# Reading an antibody interface on a MerR-family regulator, mutation by mutation

The target is a MerR-family transcriptional regulator from Flavobacteriales; proteins of this family bind DNA and control transcription. The antibody Fv covers a strongly acidic face of it. The heavy chain sits over a helix carrying target Glu66, Glu69, Val70, Leu72 and Glu73, and reaches target Phe29 and Glu33 nearby. The light chain covers target Gln24 and Glu28 on another helix, then Thr36, Asn39 and Lys41 beyond it. Hydrophobic patches lie between the charges, so both charge and shape matter here.

Structures and outcomes alike are computed: predicted interface scores, not measured affinities, decide what counts as better or worse. Each mutant is compared with the template, the best design so far. Numbering is sequential along each chain, not an antibody scheme.

Target sequence: MDTQELIIVEVFCETYQIEMTLFQDLEEFGLIETITQNNTKYIYENELSKIQKILRLQSDLNINNEGIEVVLELLNKIDNLHQEVRYLKNRLDLYE

Starting Fv, the first template: VH: EVQLQESGPSLVKPSQTLSLTCSVTGDPFFSGQYSWIRKFPGNKLEYMGYIDYFGKTYYHPSLKSRISITRDTSKNQYYLQLNSVTTEDTATYYCASYHKSVWGAGTTVTVSS VL: DIVLTQSPATLSVTPGDSVSLSCRASQSVGKSLHWYQQKSHESPRLLIKYASTLMSGIPSRFSGSGSGTDFTLSINSVETEDFGMYFCQQRWSKPYTFGGGTKLEIK

A model of the two together, with the target as the first chain:
């Protein structure tokens, strides 16, 4: 992607009232990825949905970082199964 | 509690591949990030890279062309491969996890003819 | 790369002295600065994370302070077991980097 939009981490945390140390803990654990340009941290806009889900799991459900890893893995497996079901259904429609 | 132990050769010839194993006990889910860090003669530490729960890797830019970090979760092990070594790769190699506050004991690797 | 400069390189003290070790970053790392101790023939041990948070099991004579670019590790009343190397590490941005170390040795 040549023109991927970036969101400043500090602005994101202020806007959603997220403690910076919470964000940093998730980032250092590997659950959130950032990029640094000119000594400023950013997140990609297309990662926003995933990052907000991680924050809700931590803040609203008090799931620890290890638990969030498992939840994300399970959600990815469910998504992969849904894609496989859609693919198989499309194949079956061709035989009607 | 989580424990880490490095294993591999103590002597490697220049131009060969350095291969090390880290055995992980006490973490059946292999959670978080597991790293390789090396300490050169003269006490300089270098963070080489990591592998995470999802199998995603990060490599130090200066090593990216010749480093590989992999894992085998069924054996509770992760690995370092460093290709085309020179005498400048002589160091003590550690496996570590920052979030678990654990380091292996380290293994000294000498690169010499 | 963020360069961490530790000073002094060597600090010679008598047990009972209080000391301060400096770590300066080439650019701001916020509070993402961590302190390690490494004694002879041992692996590094994390003492302090996030500049000032003392890790469990670390004696209270250790403390840390600072943010941005200037950080200090303090040892109140050095004990004989404290001699060894001390390293700072930044984890603000990749590549994560270490300082060159401060050797704490007996006078």
């Amino acid at each position: 992607m040549d023109t991927q939009e970036l969101i400043i981490v500090e602005v994101f945390c202020e806007t959603y009232q997220i403690e910076m140390t919470l964000f940093q803990d998730l980032e250092e654990f590997g659950l959130i990825e950032t990029i640094t340009q000119n000594n400023t941290k950013y997140i990609y806009e297309n990662e926003l949905s995933k990052i907000q889900k991680i924050l809700r799991l931590q803040s609203d459900l008090n799931i620890n970082n290890e638990g969030i890893e498992v939840v994300l893995e399970l959600l990815n497996k469910i998504d992969n199964l849904h894609q496989e079901v859609r693919y198989l259904k499309n194949r079956l429609d061709l035989y009607e | 509690e989580v424990q880490l132990q490095e294993s591999g050769p103590s002597l490697v010839k220049p131009s060969q591949t350095l291969s090390l194993t880290c055995s992980v006990t006490g973490d059946p889910f292999f959670s978080g990030q597991y790293s390789w860090i090396r300490k050169f003669p003269g006490n300089k530490l270098e963070y080489m890279g990591y592998i995470d729960y999802f199998g995603k890797t990060y490599y130090h830019p200066s090593l990216k062309s010749r480093i590989s970090i992999t894992r085998d979760t069924s054996k509770n092990q992760y690995y370092l491969q460093l290709n085309s070594v020179t005498t400048e790769d002589t160091a003590t190699y550690y496996c570590a996890s920052y979030h678990k506050s654990v380091w292996g004991a380290g293994t000294t690797v000498t690169v010499s003819s | 790369d963020i360069v961490l400069t530790q000073s002094p390189a060597t600090l010679s003290v008598t047990p009972g002295d209080s000391v301060s070790l400096s770590c300066r970053a080439s650019q701001s790392v916020g509070k993402s600065l961590h302190w390690y101790q490494q004694k002879s023939h041992e692996s590094p041990r994390l003492l302090i994370k996030y500049a000032s948070t003392l890790m469990s099991g670390i004696p209270s004579r250790f403390s840390g302070s600072g943010s941005g670019t200037d950080f200090t590790l303090s040892i109140n009343s050095v004990e004989t077991e404290d001699f060894g190397m001390y390293f700072c590490q930044q984890r603000w941005s990749k590549p994560y980097t270490f300082g060159g170390g401060t050797k704490l040795e007996i006078k």

## 1. Heavy-chain p.Phe54Trp, light-chain p.Arg91Ser

Heavy-chain Phe54, in CDR-H2, packs against target Glu69, Leu72 and Glu73. Light-chain Arg91, in CDR-L3, only grazes target Glu28. p.Phe54Trp with p.Arg91Ser: a much worse binder, by prediction. The template stands. The model gives no trustworthy pose, so no new contacts can be read. The larger tryptophan may not fit where phenylalanine does, though losing the arginine's positive charge beside an acidic residue could also contribute.

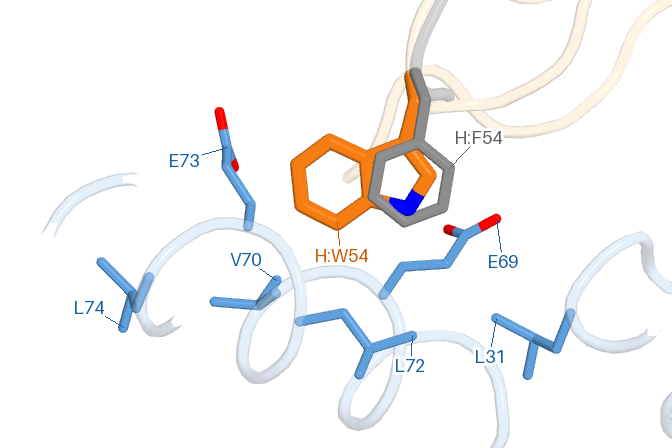
Heavy-chain p.Phe54Trp laid onto the template's pose, with the old side chain in gray, the new one in orange and target Leu31, Glu69, Val70, Leu72, Glu73 and Leu74 in blue. These views use one predicted model apiece and draw its polar contacts as dashes; the description keeps to bonds found in a majority of the models.

## 2. Heavy-chain p.Lys56Gly, light-chain p.Tyr50Phe and p.Trp92Pro

Heavy-chain Lys56 (CDR-H2) forms a salt bridge with target Glu33. Light-chain Tyr50 (CDR-L2) hydrogen-bonds to target Glu28, and light-chain Trp92 (CDR-L3) packs on target Gln24 and Lys41, with a backbone hydrogen bond to Lys41. Annotation for the triple mutant: probably a far worse binder. The template is kept. The placement is too uncertain to list contacts, but the mutations remove a charge, a hydroxyl and a large aromatic ring, and any of these losses could hurt.

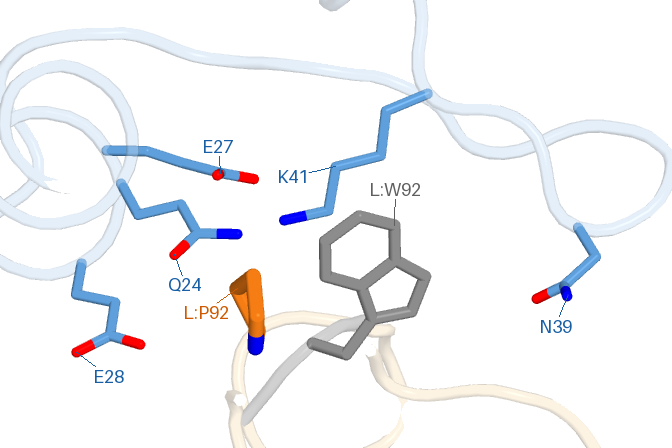
Light-chain p.Trp92Pro laid onto the template's pose, with target Gln24, Glu27, Glu28, Asn39 and Lys41.

## 3. Heavy-chain p.Gly55Asp and p.His99Pro

Heavy-chain Gly55 (CDR-H2) has no steady target contact. Heavy-chain His99 (CDR-H3) packs on target Glu28 and Phe29 and hydrogen-bonds to their backbone. Incorporating both mutations is predicted to reduce affinity sharply, and neither is carried forward. No reliable pose emerges. Proline cannot replace the histidine's side-chain hydrogen bonds, and aspartate adds negative charge opposite an acidic surface; the pair does not say which matters more.

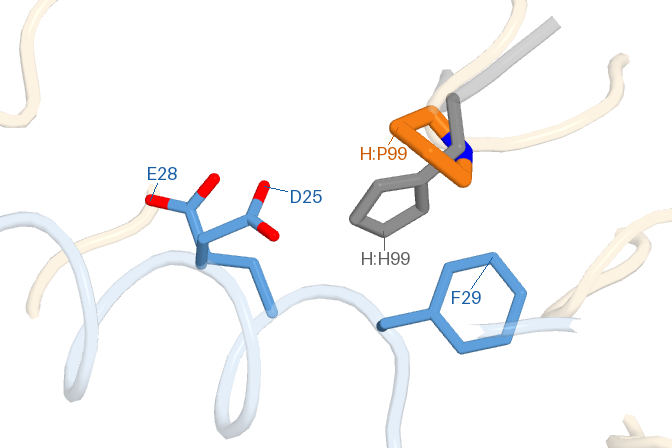
Heavy-chain p.His99Pro laid onto the template's pose, with target Asp25, Glu28 and Phe29.

## 4. Heavy-chain p.Gly32Ser and p.Tyr98Met

Heavy-chain Gly32 (CDR-H1) makes a backbone hydrogen bond to target Glu69. Heavy-chain Tyr98 (CDR-H3) brushes target Glu28. This mutant is worth a look, because it is predicted to impair binding severely. The template is unchanged. The modelled complex is not settled enough to show what replaces these contacts. One possibility is that even a small side chain at position 32 crowds the close approach, but p.Tyr98Met remains a confounder.

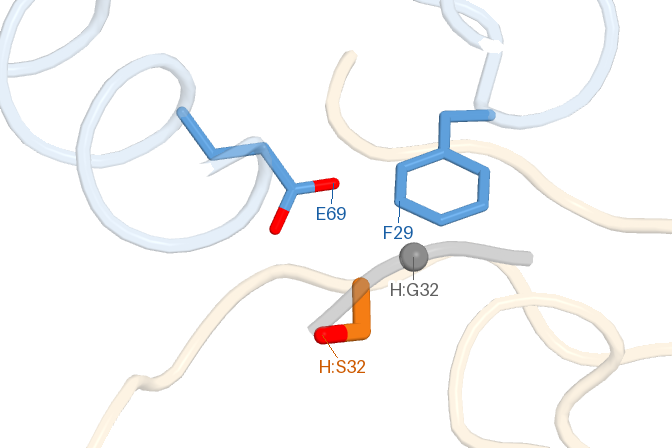
Heavy-chain p.Gly32Ser with target Phe29 and Glu69.

## 5. Heavy-chain p.Phe54Ile and p.Lys56Ile, light-chain p.Trp92Thr

In the template, heavy-chain Phe54 packs on target Glu69, Leu72 and Glu73, heavy-chain Lys56 pairs with target Glu33, and light-chain Trp92 lies on target Gln24 and Lys41. The variant behaves, in prediction, as a badly compromised binder, and the template survives. Its contacts cannot be read with confidence. The mutant gives up two aromatic rings and a positive charge at once, which plausibly explains the size of the drop without assigning shares.

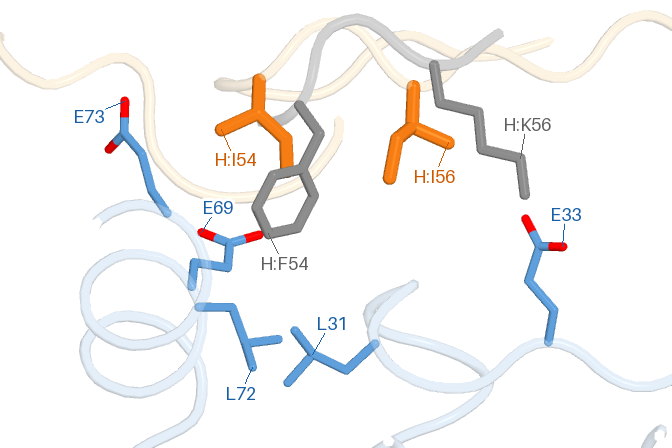
Heavy-chain p.Phe54Ile and p.Lys56Ile laid onto the template's pose, with target Leu31, Glu33, Glu69, Leu72 and Glu73.

## 6. Heavy-chain p.Gly32Asn and p.Tyr53Val, light-chain p.Ser93Val

Heavy-chain Gly32 holds its backbone hydrogen bond to target Glu69. Heavy-chain Tyr53 (CDR-H2) packs on target Glu69, Val70 and Glu73 and hydrogen-bonds to Glu73. Light-chain Ser93 (CDR-L3) packs on target Thr36. All three together: a much worse binder, by prediction. The template stays. No dependable arrangement is modelled. Valine offers neither the ring nor the hydroxyl of Tyr53, a likely cost, although the other two mutations may share the blame.

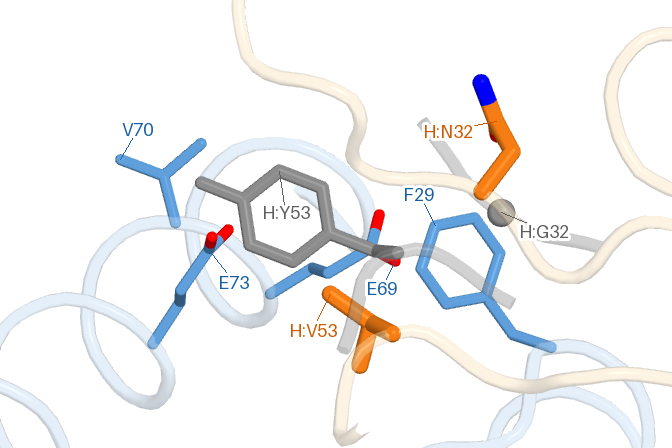
Heavy-chain p.Tyr53Val and p.Gly32Asn with target Phe29, Glu69, Val70 and Glu73.

## 7. Heavy-chain p.Ser31Asp, light-chain p.Gln27Asn

Heavy-chain Ser31 (CDR-H1) packs on target Glu66, and light-chain Gln27 (CDR-L1) packs on target Asn39. Annotation for this double mutant: probably a far worse binder. Neither mutation is kept. The pose is too doubtful to interpret in detail. An aspartate beside target Glu66 would set negative charge against negative charge, the simplest explanation, though the shorter asparagine in the light chain is not ruled out.

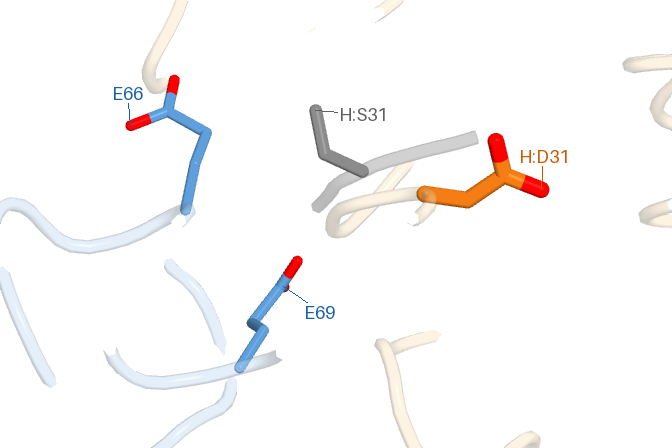
Heavy-chain p.Ser31Asp with target Glu66 and Glu69.

## 8. Heavy-chain p.Phe29Tyr, p.Tyr53Arg and p.His99Pro

Heavy-chain Phe29 (CDR-H1) has no steady target contact. Tyr53 packs on target Glu69, Val70 and Glu73 and hydrogen-bonds to Glu73, while His99 contacts target Glu28 and Phe29. Incorporating the three mutations is predicted to reduce affinity, and the template remains. This pose is readable: Arg53 forms salt bridges with target Glu69 and Glu73 but no longer packs on Val70, and Pro99 keeps only packing on Phe29. The new charge pairs perhaps fail to repay the lost aromatic packing and hydrogen bonds.

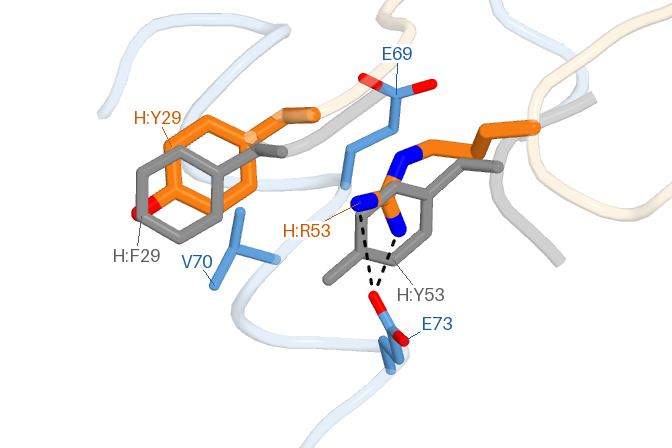
Heavy-chain p.Tyr53Arg and p.Phe29Tyr with target Glu69, Val70 and Glu73.

## 9. Heavy-chain p.Phe29Tyr and p.Tyr34Lys, light-chain p.Thr53Gln

None of the three original residues, heavy-chain Phe29 and Tyr34 (CDR-H1) or light-chain Thr53 (CDR-L2), steadily touches the target. This mutant is worth a look, because it is predicted to improve binding. All three mutations enter the new template. Only Gln53 reaches the target, grazing Thr21. Elsewhere, heavy-chain Lys100 gains a salt bridge with target Glu66, and light-chain Ser28 a backbone hydrogen bond to target Asn39, while His99 loses some contacts. An added lysine may suit so acidic a surface, but the contacts do not isolate a cause.

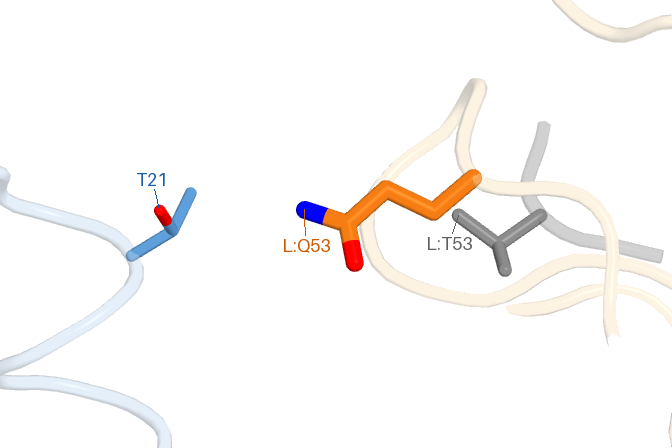
Light-chain p.Thr53Gln with target Thr21.

## 10. Heavy-chain p.Phe54Val, light-chain p.Tyr50His and p.Trp92Tyr

Heavy-chain Phe54 now packs on target Glu69 and Leu72. Light-chain Tyr50 packs on target Thr21, Gln24 and Glu28 and hydrogen-bonds to Glu28 and the backbone of Asp25. Light-chain Trp92 packs on target Met20, Gln24 and Lys41. The variant behaves, in prediction, as a compromised binder, so the template holds. Val54 loses steady contact, His50 keeps only Glu28, and Tyr92 retains Lys41 and gains a hydrogen bond to the backbone of Asn39 but gives up Met20 and Gln24. Smaller side chains probably cover less of the surface.

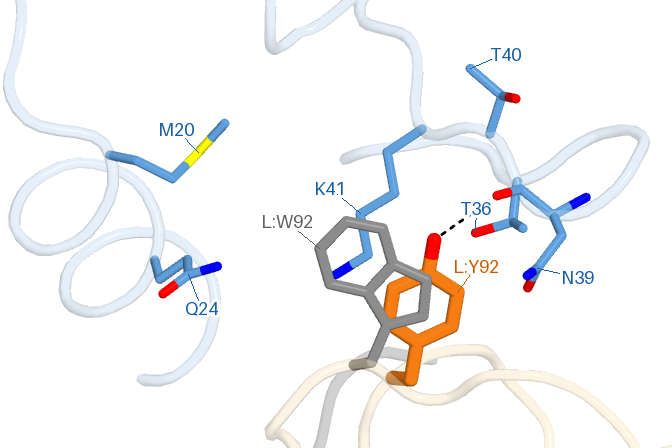
Light-chain p.Trp92Tyr with target Met20, Gln24, Thr36, Asn39, Thr40 and Lys41.

## 11. Heavy-chain p.Ser31Gly and p.Lys56Gly

Heavy-chain Ser31 packs on target Glu66, and heavy-chain Lys56 forms its salt bridge with target Glu33. The two glycines together: a much worse binder, by prediction. The template is retained. Gly31 merely skims target Phe29 and Glu69, and Gly56 touches nothing steadily. Losing the positive charge opposite Glu33 is a reasonable suspect, with the loss of Ser31's packing as a possible partner.

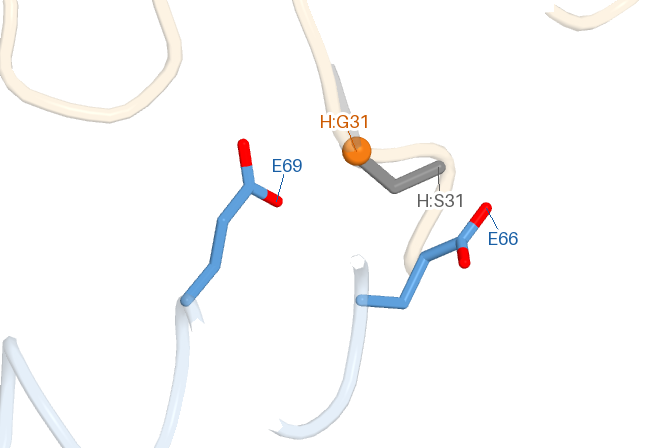
Heavy-chain p.Ser31Gly with target Glu66 and Glu69.

## 12. Heavy-chain p.Gly32Tyr, light-chain p.Tyr50Thr

Heavy-chain Gly32 still offers its backbone hydrogen bond to target Glu69. Light-chain Tyr50 packs on target Thr21, Gln24 and Glu28, with hydrogen bonds to Glu28 and the backbone of Asp25. Annotation for the pair: probably a far worse binder. Both are dropped. The modelled placement cannot be trusted. A bulky ring at position 32 and the loss of one at light-chain position 50 are both plausible causes.

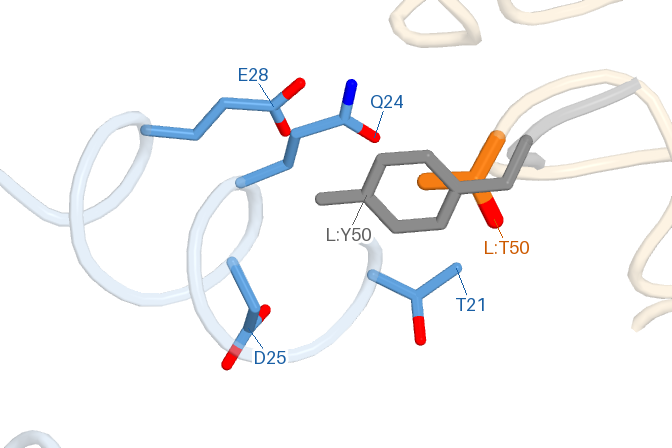
Light-chain p.Tyr50Thr with target Thr21, Gln24, Asp25 and Glu28.

## 13. Heavy-chain p.Gly32Ile and p.Tyr98Phe, light-chain p.Ser28Gly

Gly32 keeps its bond to target Glu69, heavy-chain Tyr98 hydrogen-bonds to target Glu28, and light-chain Ser28 (CDR-L1) makes a backbone hydrogen bond to target Asn39. Incorporating this trio is predicted to reduce affinity sharply, leaving the template as it was. Again the pose is unreliable. Isoleucine's bulk at position 32 may interfere, and phenylalanine lacks the hydroxyl of Tyr98; the mutant cannot separate them.

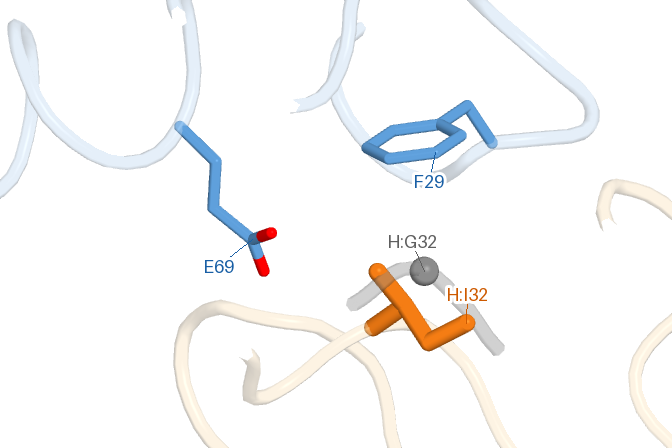
Heavy-chain p.Gly32Ile with target Phe29 and Glu69.

## 14. Heavy-chain p.Ser31Arg, light-chain p.His34Lys

Heavy-chain Ser31 packs on target Glu66, and light-chain His34 (CDR-L1) lightly touches target Glu28. This mutant is worth a look, because it is predicted to impair binding. The template does not change. Yet Arg31 gains salt bridges with target Glu69 and Glu73, and Lys34 gains one with Glu28. Meanwhile heavy-chain Lys100 loses its salt bridge with Glu66, His99 its packing on Phe29, and light-chain Tyr50 its hydrogen bond to Glu28. The new charges may disturb established contacts, but the contact list does not fully explain the loss.

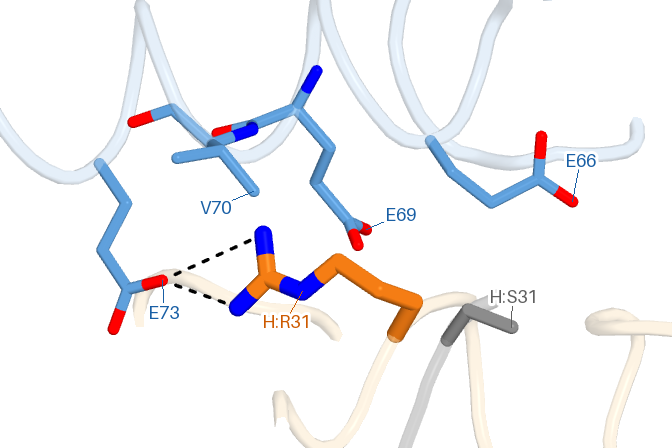
Heavy-chain p.Ser31Arg with target Glu66, Glu69, Val70 and Glu73.

## 15. Heavy-chain p.Tyr98Asn, light-chain p.Gln27Leu

Heavy-chain Tyr98 hydrogen-bonds to target Glu28, and light-chain Gln27 packs on target Asn39. The variant behaves, in prediction, as an improved binder, and both mutations join the template. Asn98 makes no steady contact in this model, Leu27 still packs on Asn39, and light-chain Trp92 gains a hydrogen bond to the Asn39 backbone. These changes explain little of the gain.

## 16. Heavy-chain p.Gln33Arg and p.His99Asn, light-chain p.Gly30Arg

Heavy-chain Gln33 (CDR-H1) packs on target Phe29 and Gly30, heavy-chain His99 packs on Phe29, and light-chain Gly30 (CDR-L1) has no steady contact. The three together: a better binder, by prediction. All are carried forward. Arg33 hydrogen-bonds to the backbone of target Glu27 and Glu28, Asn99 keeps Phe29 and adds a hydrogen bond to Glu66, and light-chain Arg30 forms a salt bridge with target Glu10 and a hydrogen bond to the backbone of Asn39. Positive, polar side chains plausibly suit this acidic surface, though the individual shares are unknown.

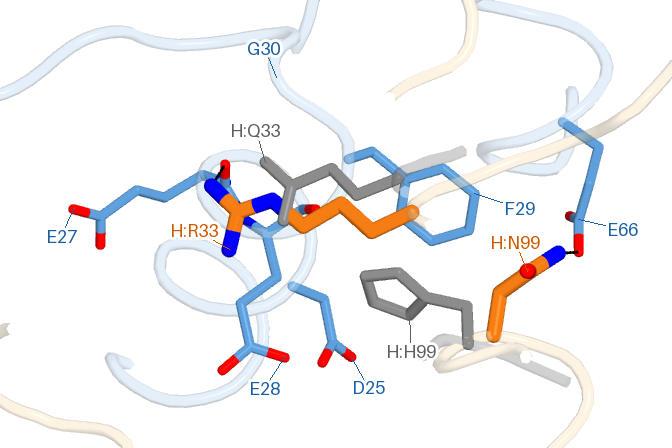
Heavy-chain p.Gln33Arg and p.His99Asn with target Asp25, Glu27, Glu28, Phe29, Gly30 and Glu66.

## 17. Heavy-chain p.Phe54Met, light-chain p.Arg30His and p.Tyr50Asn

Heavy-chain Phe54 packs on target Leu31, Glu69 and Leu72. Light-chain Arg30 pairs with target Glu10, and light-chain Tyr50 packs on target Thr21, Gln24 and Asp25, with a hydrogen bond to Asp25. Annotation for the triple mutant: probably a far worse binder. The template stays put. Met54 only skims target Glu73 and Asn76, His30 keeps a hydrogen bond to Glu10 but not the salt bridge, and Asn50 retains only Thr21. Losing two aromatic rings probably costs packing, with the weaker Glu10 contact a possible addition.

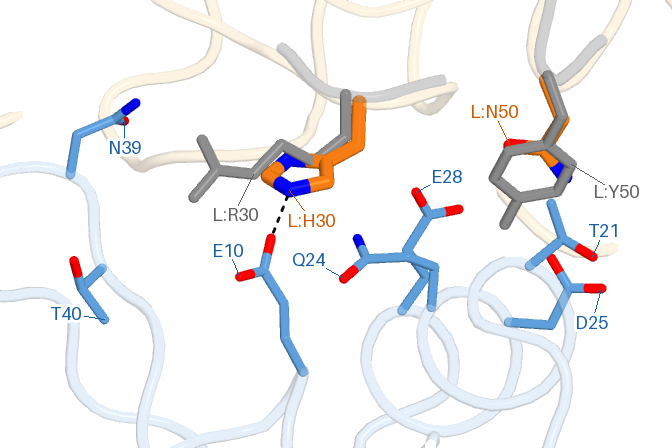
Light-chain p.Tyr50Asn and p.Arg30His with target Glu10, Thr21, Gln24, Asp25, Glu28, Asn39 and Thr40.

## 18. Heavy-chain p.Asp52Arg, light-chain p.Ser28Asn

Heavy-chain Asp52 (CDR-H2) barely meets target Gly30, and light-chain Ser28 makes its backbone hydrogen bond to target Asn39. Incorporating both mutations is predicted to reduce affinity, so neither is adopted. Arg52 forms salt bridges with target Glu33 and Glu69, and Asn28 preserves the Asn39 bond. But heavy-chain Gly32 loses its bond to Glu69, and Tyr53 its packing on Glu69 and Val70. The added charge may come at the expense of those contacts.

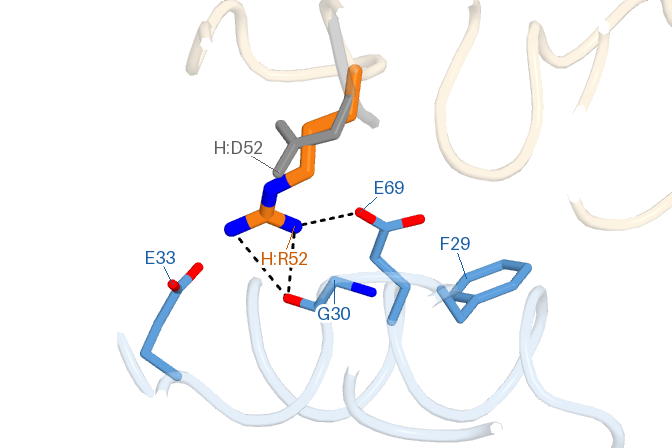
Heavy-chain p.Asp52Arg with target Phe29, Gly30, Glu33 and Glu69.

## The final design

The best design is the template from mutant 16, predicted to be far better than the start. It carries heavy-chain p.Phe29Tyr, p.Gln33Arg, p.Tyr34Lys, p.Tyr98Asn and p.His99Asn, and light-chain p.Gln27Leu, p.Gly30Arg and p.Thr53Gln.

Final Fv: VH: EVQLQESGPSLVKPSQTLSLTCSVTGDPYFSGRKSWIRKFPGNKLEYMGYIDYFGKTYYHPSLKSRISITRDTSKNQYYLQLNSVTTEDTATYYCASNNKSVWGAGTTVTVSS VL: DIVLTQSPATLSVTPGDSVSLSCRASLSVRKSLHWYQQKSHESPRLLIKYASQLMSGIPSRFSGSGSGTDFTLSINSVETEDFGMYFCQQRWSKPYTFGGGTKLEIK

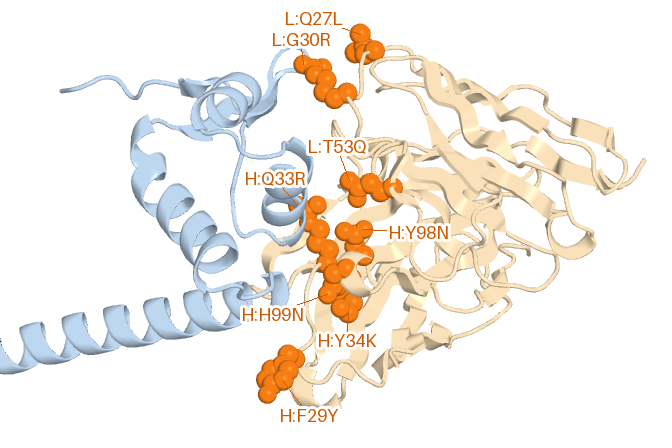
The whole final complex, with the target in pale blue, the binder in pale orange and the side chains that differ from the start as orange spheres.

## What this target wants from a binder

The predictions favor an aromatic framework with positive charge placed around it. Heavy-chain Phe54 and Tyr53 cover the Glu69–Glu73 helix, and light-chain Tyr50 and Trp92 cover the region around Gln24 and Lys41. Every replacement tried at these four positions falls in a losing mutant, always in company, so keeping them is well supported but not proven residue by residue.

Heavy-chain Gly32 is best left as glycine: serine, asparagine, tyrosine and isoleucine all appear in much worse mutants. Heavy-chain Ser31 also seems best left small and neutral but not reduced to glycine, since aspartate, arginine and glycine all lose.

Positive charge helps selectively. Lys56 opposite target Glu33 looks worth keeping, and Arg33 and light-chain Arg30 arrive in a winning mutant. Arginine at heavy-chain positions 31, 52 or 53 gains salt bridges yet loses overall, so a new charge pair is no guarantee when neighboring contacts shift. Added negative charge, as at heavy-chain positions 31 and 55, is best avoided.

In CDR-H3, asparagine is accepted at positions 98 and 99, whereas proline at 99 loses twice. These lessons come from grouped mutations and computed scores, so they are guides for the next design, not proof of binding.